An exposed β-strand edge poses a two-part chemical problem: its backbone needs hydrogen-bond partners, and the mixed polar and greasy side chains beside it need a matching surface. Here that edge belongs to an SMP-30/Gluconolactonase/LRE-like region domain-containing protein from a Calditrichota bacterium, possibly shown as a single domain. All structures and outcomes below come from computation, not from an assay.

Target: MIRKGPDGIGISENDSKLFVTNTEDGSISVIDIETGKKSIIKTGGKPELIHGNKDHSLLYISNFFGNKIHIIDTEKGEIVKEIEGVKTPEEAVLSKDENILYVVSFDLSEVFVYDAVTLEKQSVTYKTGNKPIGVMPVGNKLYVSNYGDNSISIISK

Starting minibinder: STTIVPLPGVTSSVNIRLRRRKKDDDDDDDEDDYEVLAYVNQPDGRTLIFLIGPRSAELIGEL

Computed backbone of the complex, before any changes:
Amino acid sequence: MIRKGPDGIGISENDSKLFVTNTEDGSISVIDIETGKKSIIKTGGKPELIHGNKDHSLLYISNFFGNKIHIIDTEKGEIVKEIEGVKTPEEAVLSKDENILYVVSFDLSEVFVYDAVTLEKQSVTYKTGNKPIGVMPVGNKLYVSNYGDNSISIISK
Amino acid sequence: STTIVPLPGVTSSVNIRLRRRKKDDDDDDDEDDYEVLAYVNQPDGRTLIFLIGPRSAELIGEL
């Protein structure tokens, strides 16, 4: 089955830049809103969803076929770090205090947990339903959308 | 523990959104200030909106 991945949009708070994932092309477009100038970050794979931190200084982009998370500095308009070895990530989302990054693995039906500052993978993981896509941490809970099961998992940490 | 909340008619995507409740002056942004919504895209182009409770989802709208 050929699966269309979701596209994402992120913005820079300071520079009025748009970041758009071109999922089929394996790239990220960087668009200066004021001037309309465009540039392309070639990533390969299948970059999909974008999550931005609160001050819009960083974007976290899941690359489904690349098995990694790209981390973009929005002022520079560049990938500055990557989390490698993440099997089929759909969404990466920060905790409210931004100390934890949660990453949903579509094929593994799990949520993986990373220290958001060091990018070190934590030992705890959370099981989901089939083929999860979205994740949202709310207090002591994780809400996960399970595309394969037409359901939401509400996980108490 | 994990609770599974079924959603009818999901075939393309499900997006999870937060909706802010009215905040007290004394409160910081905590988890009790938010409701959890699921936006469920249907094959026919409609988007169903569910309010996600502890054990159930309530259809509250559509787009």
């Amino acid at each position: 089955m050929i699966r269309k991945g979701p596209d994402g949009i992120g913005i820079s708070e300071n520079d009025s830049k748009l970041f758009v994932t071109n999922t089929e092309d394996g790239s990220i477009s960087v668009i200066d809103i004021e001037t309309g100038k465009k540039s392309i970050i070639k990533t390969g794979g299948k970059p999909e969803l974008i999550h931005g931190n609160k001050d819009h200084s960083l974007l976290y982009i899941s690359n489904f076929f690349g098995n990694k998370i790209h981390i973009i500095d929005t002022e520079k308009g560049e990938i500055v770090k990557e989390i490698e070895g993440v099997k089929t990530p759909e969404e990466a989302v920060l905790s409210k205090d931004e100390n934890i990054l949660y990453v949903v693995s579509f094929d593994l039906s799990e949520v993986f947990v990373y220290d958001a500052v060091t990018l070190e993978k934590q030992s705890v993981t959370y099981k989901t339903g089939n083929k999860p896509i979205g994740v949202m941490p709310v207090g002591n809970k994780l809400y996960v959308s399970n595309y394969g099961d037409n359901s939401i998992s509400i996980i108490s940490k | 523990s994990t609770t599974i909340v079924p959603l009818p008619g999901v075939t393309s995507s499900v997006n999870i959104r937060l909706r802010r409740r009215k905040k007290d002056d004394d409160d910081d942004d905590d988890e009790d200030d938010y409701e959890v919504l699921a936006y469920v895209n249907q094959p026919d182009g409609r988007t169903l909106i569910f309010l996600i409770g502890p054990r159930s989802a309530e259809l509250i709208g559509e787009l």

The binder's first strand and the following loop pair with the target backbone at Ser156, Ile154, Ile152 and Asn150. Binder Ile16, Leu18, Val36 and Ile52 cover an adjacent patch that includes target Met136, Val138, Tyr143 and Ile152. Each design changes the parent, meaning the best binder so far.

## Design 1

What happens with Ser13Gly in a loop and Asn15Tyr in strand 2?

Result: A large predicted gain makes this the parent. Neither old residue holds a steady contact. Tyr15 now lies against target Pro6, Leu49 and Ile133, Gly13 grazes target Ile133 and Tyr147, and binder Arg17 gains a salt bridge to target Glu91. The ring may bury more greasy surface, but the two changes are not separated.

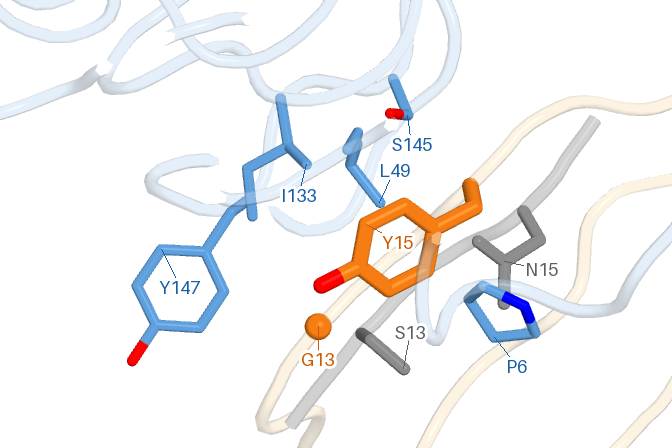
Asn15Tyr and Ser13Gly near target Pro6, Leu49, Ile133 and Tyr147, with old side chains gray, new ones orange and target residues blue. Here and below, any dashes link polar atoms that lie close in one sampled model; the text follows the consensus of the predictions, so the two can differ.

## Design 2

How do Leu7Ala, just after strand 1, and Ile16Leu, in strand 2, fare?

Result: The predicted loss is large, and no reliable complex emerges. In the parent, Leu7 rests on target residues 150 to 152, and Ile16 on target Met136, Ile152 and residues 143 to 145. Shrinking one and reshaping the other may undo this close fit.

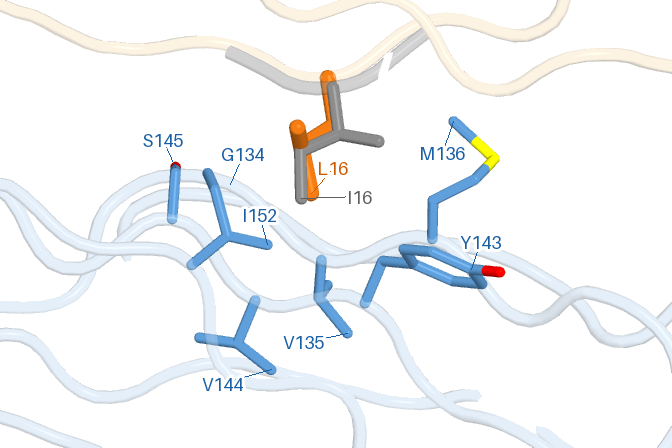
Ile16Leu beside target Met136, Tyr143, Ser145 and Ile152.

## Design 3

What about Ile4Thr in strand 1 with Thr11Ser in the loop?

Result: Predicted binding is improved, and both changes are kept. Ile4 leaned on target Ser153, whereas Thr4 only brushes that stretch. Ser11 gives up Thr11's hydrogen bond to target Asn150. These lighter contacts do not explain the gain.

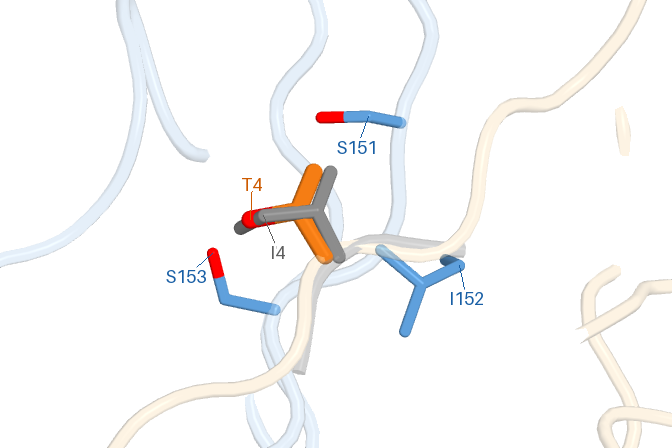
Ile4Thr beside target Ser151, Ile152 and Ser153.

## Design 4

Where do Ser11Leu and, in strand 2, Leu18Ala lead?

Result: The pair is predicted to impair binding. Leu11 settles on target Asn150, but binder Leu7 loses its packing there and binder Gly9 its hydrogen bond. Ala18 still meets target Met136 but no longer reaches Val138. A disturbed loop and a less filled hydrophobic patch could both contribute.

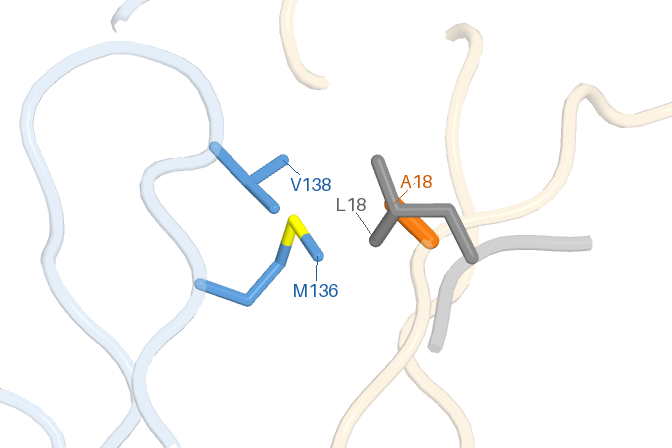
Leu18Ala beside target Met136 and Val138.

## Design 5

What is the effect of Leu7Met with Leu63Lys at the C-terminus?

Result: The predicted effect is negative. Met7 keeps leucine's backbone hydrogen bond to target Asn150 and the same packing partners, while position 63 has no lasting target contact in either form. The contacts leave the loss unexplained, though flexible methionine may fit less snugly.

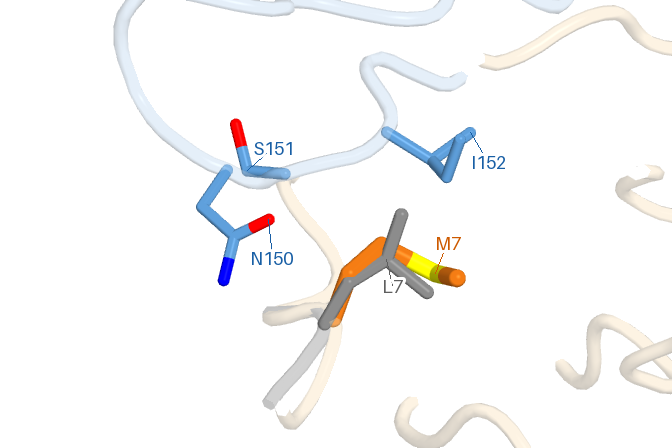
Leu7Met beside target Asn150, Ser151 and Ile152.

## Design 6

What follows from two loop changes, Val14Ser and Arg55Asp?

Result: Predicted binding is greatly improved, giving a new parent. Val14 had packed against target Ser145 and bonded to it through its backbone; Ser14 merely skims target Tyr147 and Asn150. Position 55 makes no steady contact either way.

The binder shifts, gaining hydrogen bonds from Thr2 to the target Lys127 backbone, Thr4 to target Ser153, and the Val10 backbone to target Asn150, while Gly9 loses its bond. Binder Leu18 now covers much of the patch Ile16 first occupied. The gain may come from this reseating, which cannot be assigned to either change alone.

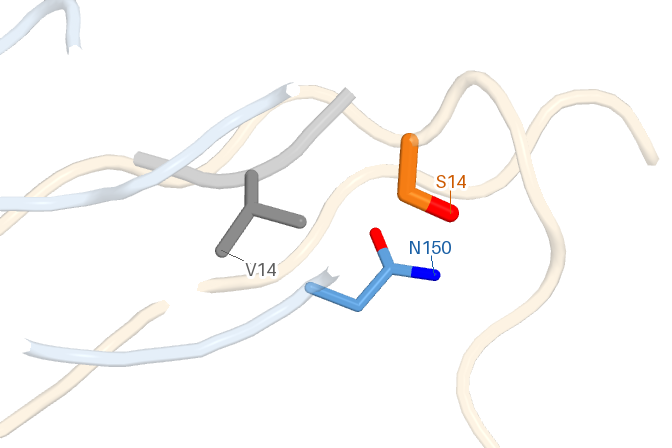
Val14Ser near target Asn150, with the old binder laid onto the new pose.

## Design 7

How does the binder respond to Arg20Tyr in strand 2 and Val36Leu in strand 3?

Result: There is a predicted loss. Arg20 and Val36 both lie against target Met136 and Val138, and Val36 also meets target Tyr143. Tyr20 retains only Val138, and Leu36 only Tyr143. Both let go of Met136, suggesting that shape matters more here than added hydrophobicity.

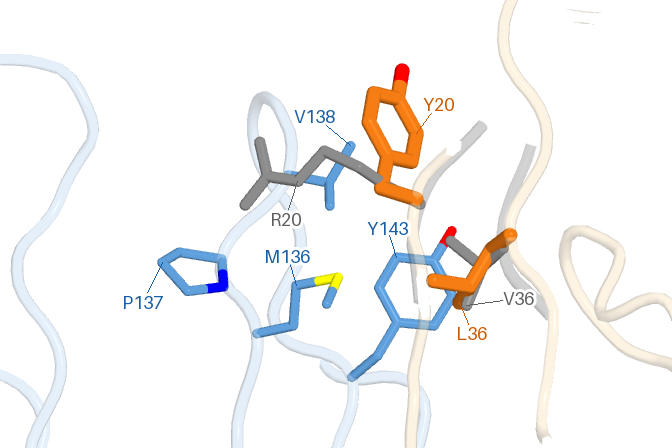
Val36Leu and Arg20Tyr beside target Met136, Val138 and Tyr143.

## Design 8

What do Thr3Pro in strand 1 and Leu18Tyr do?

Result: They are predicted to be very harmful, leaving no trustworthy pose. Thr3 pairs with the target Ile154 backbone, and proline lacks the amide hydrogen used in strand pairing. Tyrosine may also crowd the space Leu18 fills against target Met136 and residues 143 to 145.

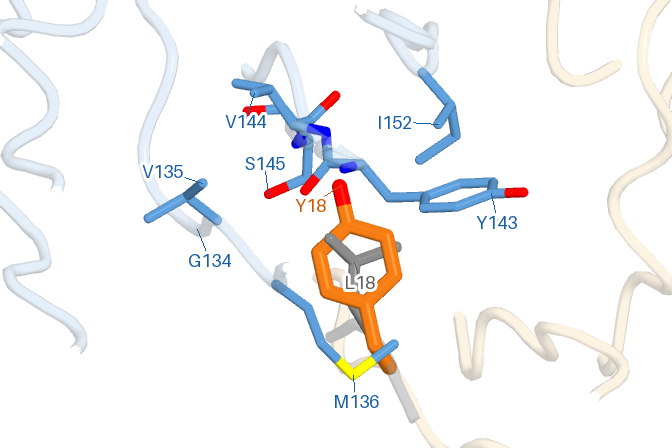
Leu18Tyr beside target Met136, Tyr143, Val144 and Ser145.

## Design 9

What comes of Arg19Lys in strand 2 and Asn41Gln in strand 3?

Result: Predicted binding is essentially unchanged, so the parent stays. Lys19, like arginine, only grazes target Met136, and neither amide at 41 holds a target contact. Both changes preserve the chemistry of peripheral positions.

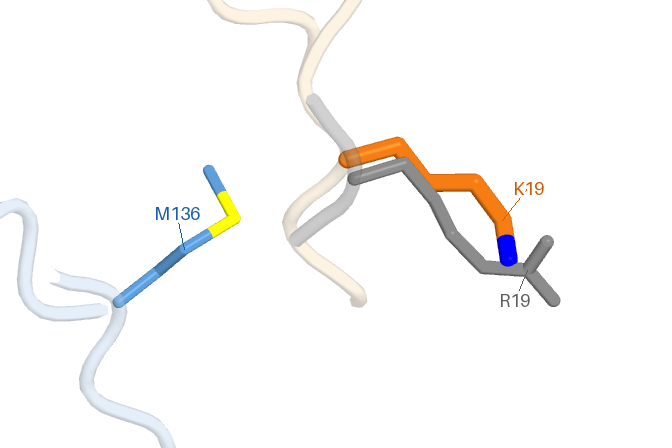
Arg19Lys beside target Met136.

## Design 10

And Leu7Tyr together with Asn41Ile?

Result: A large predicted loss follows, with no dependable binding pose. Leu7 nestles against target Asn150 and Ile152, where an aromatic ring may not fit. Asn41 has no steady target contact, although isoleucine there could affect the binder's own fold.

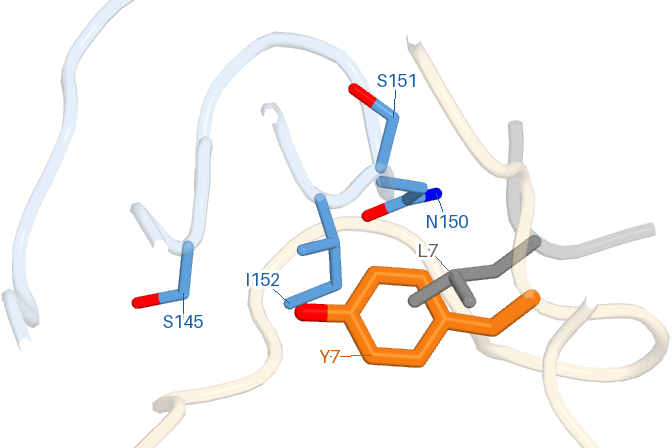
Leu7Tyr beside target Ser145, Asn150, Ser151 and Ile152.

## Design 11

How do Val5Asp in strand 1 and Tyr15His play out?

Result: Predicted binding is reduced. Asp5 keeps the backbone bond to target Ile152, but brings a charge beside hydrophobic side chains and is a poor strand former. His15 trades target Ile133 for Tyr147, and binder Thr2 loses its bond to target Lys127.

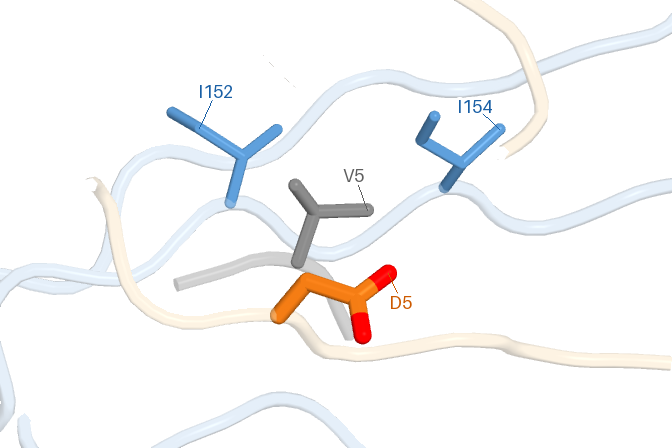
Val5Asp beside target Ile152 and Ile154.

## Design 12

What happens when strand 2 carries Ile16Ala and Arg20Val?

Result: The changes are predicted to be harmful. Ala16 forms a backbone hydrogen bond to target Ser145 but loses isoleucine's packing on that residue and target Asn150. Val20 keeps target Met136 and loses Val138. Binder Thr2, Thr4 and Ser11 also lose hydrogen bonds, so the shorter side chains may unsettle the wider interface.

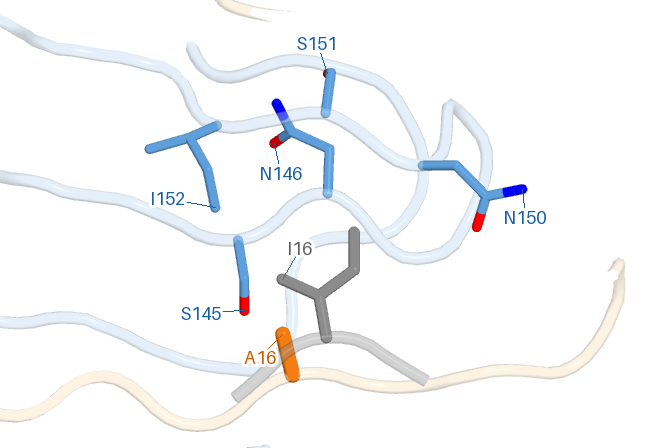
Ile16Ala beside target Ser145, Asn150 and Ile152.

## Design 13

What is the outcome of Thr2Gln in strand 1 with Leu7Val?

Result: The predicted effect is strongly negative. Gln2 preserves threonine's contacts with target Lys127 and Ile155. Val7 keeps the backbone bond to target Asn150 but packs on target Ser151 in its place, still touching Ile152. Binder Val10 and Ser11 lose their bonds to target Asn150, hinting that leucine helps position this loop.

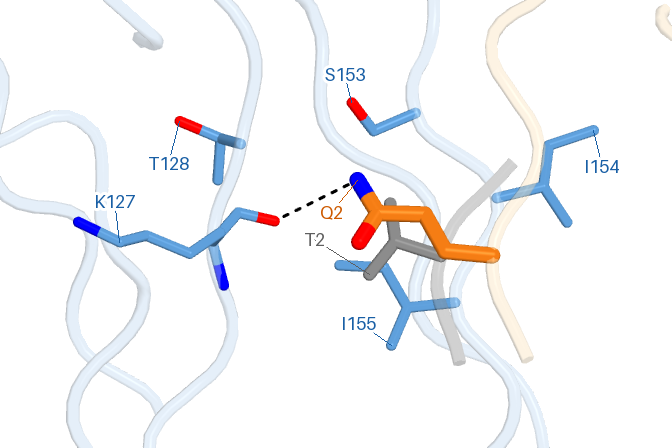
Thr2Gln beside target Lys127 and Ile155.

## Design 14

What if Thr4Ile and Tyr15Asn restore two starting residues?

Result: The pair is predicted to be harmless, with no clear benefit, and is not kept. Ile4 loses the hydrogen bond to target Ser153, and Asn15 only brushes target Ile133, where tyrosine packed. New contacts, including a backbone bond from binder Ile16 to target Ser145, may compensate. Neither Thr4 nor Tyr15 appears essential in this parent.

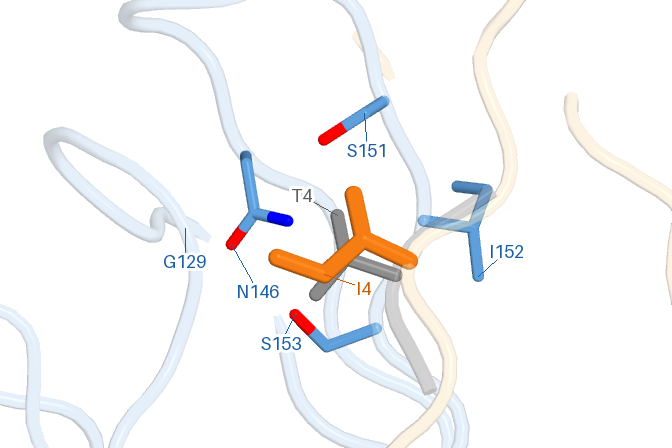
Thr4Ile beside target Gly129, Ser151, Ile152 and Ser153.

## Design 15

How about Val5Tyr with Ala38Glu in strand 3?

Result: This design is predicted to impair binding severely. Tyr5 keeps its backbone pairing, and both new side chains press on target Ile152, which Ala38 scarcely touched. Hydrogen bonds from binder Thr2 and Val10 disappear. Crowding, or a carboxylate against a greasy residue, may outweigh the added contact.

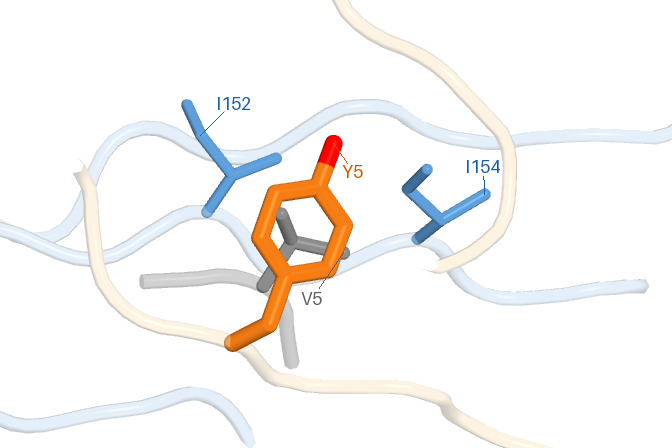
Val5Tyr beside target Ile152 and Ile154.

## Design 16

What do Ser1Ala at the N-terminus and Leu18Val bring?

Result: They bring a large predicted loss. Ala1 maintains the backbone bond to target Ser156. Val18 still touches target Met136 and Ser145 but no longer reaches Tyr143 or Val144, and binder Thr2, Thr4 and Ser11 lose hydrogen bonds. Leucine's length and shape probably suit this patch better.

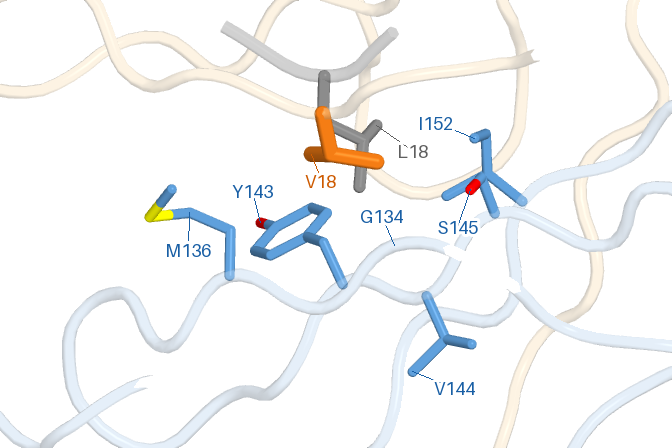
Leu18Val beside target Met136, Tyr143, Val144 and Ser145.

## What the target wants

Design 6 is the best overall, with a confidently modelled interface and a large predicted gain over the start. It carries Ile4Thr, Thr11Ser, Ser13Gly, Val14Ser, Asn15Tyr and Arg55Asp.

Final binder: STTTVPLPGVSSGSYIRLRRRKKDDDDDDDEDDYEVLAYVNQPDGRTLIFLIGPDSAELIGEL

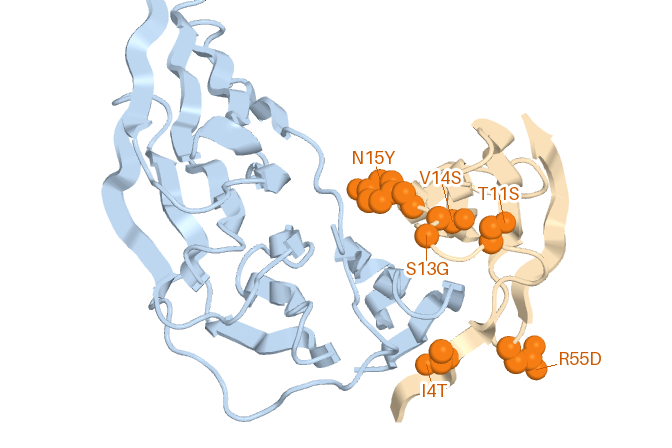
The final complex, with the target pale blue, the binder pale orange and side chains that differ from the start as orange spheres.

The predictions favor an unbroken edge strand, with binder positions 1, 3, 5 and 7 pairing with target Ser156, Ile154, Ile152 and Asn150. They favor small loop residues at 11, 13 and 14, with the backbone of binder Val10 and Ser11 bonding to target Asn150.

Medium-sized aliphatic side chains supply most of the packing: binder Leu7 and Ile16 near target Asn150, Leu18 and Val36 over target Met136 and Tyr143, and Ile52 against target Tyr143 and Ile152. The long side chain of binder Arg20 reaches target Met136 and Val138. Positions 4 and 15 look more tolerant, as do conservative changes at 19 and 41.

Because changes come in pairs, individual preferences remain inferences. Still, the predictions argue against replacing Leu7 or Leu18 with either smaller or bulkier residues, shortening Ile16, putting proline in the pairing strand, or placing acids or large rings beside target Ile152.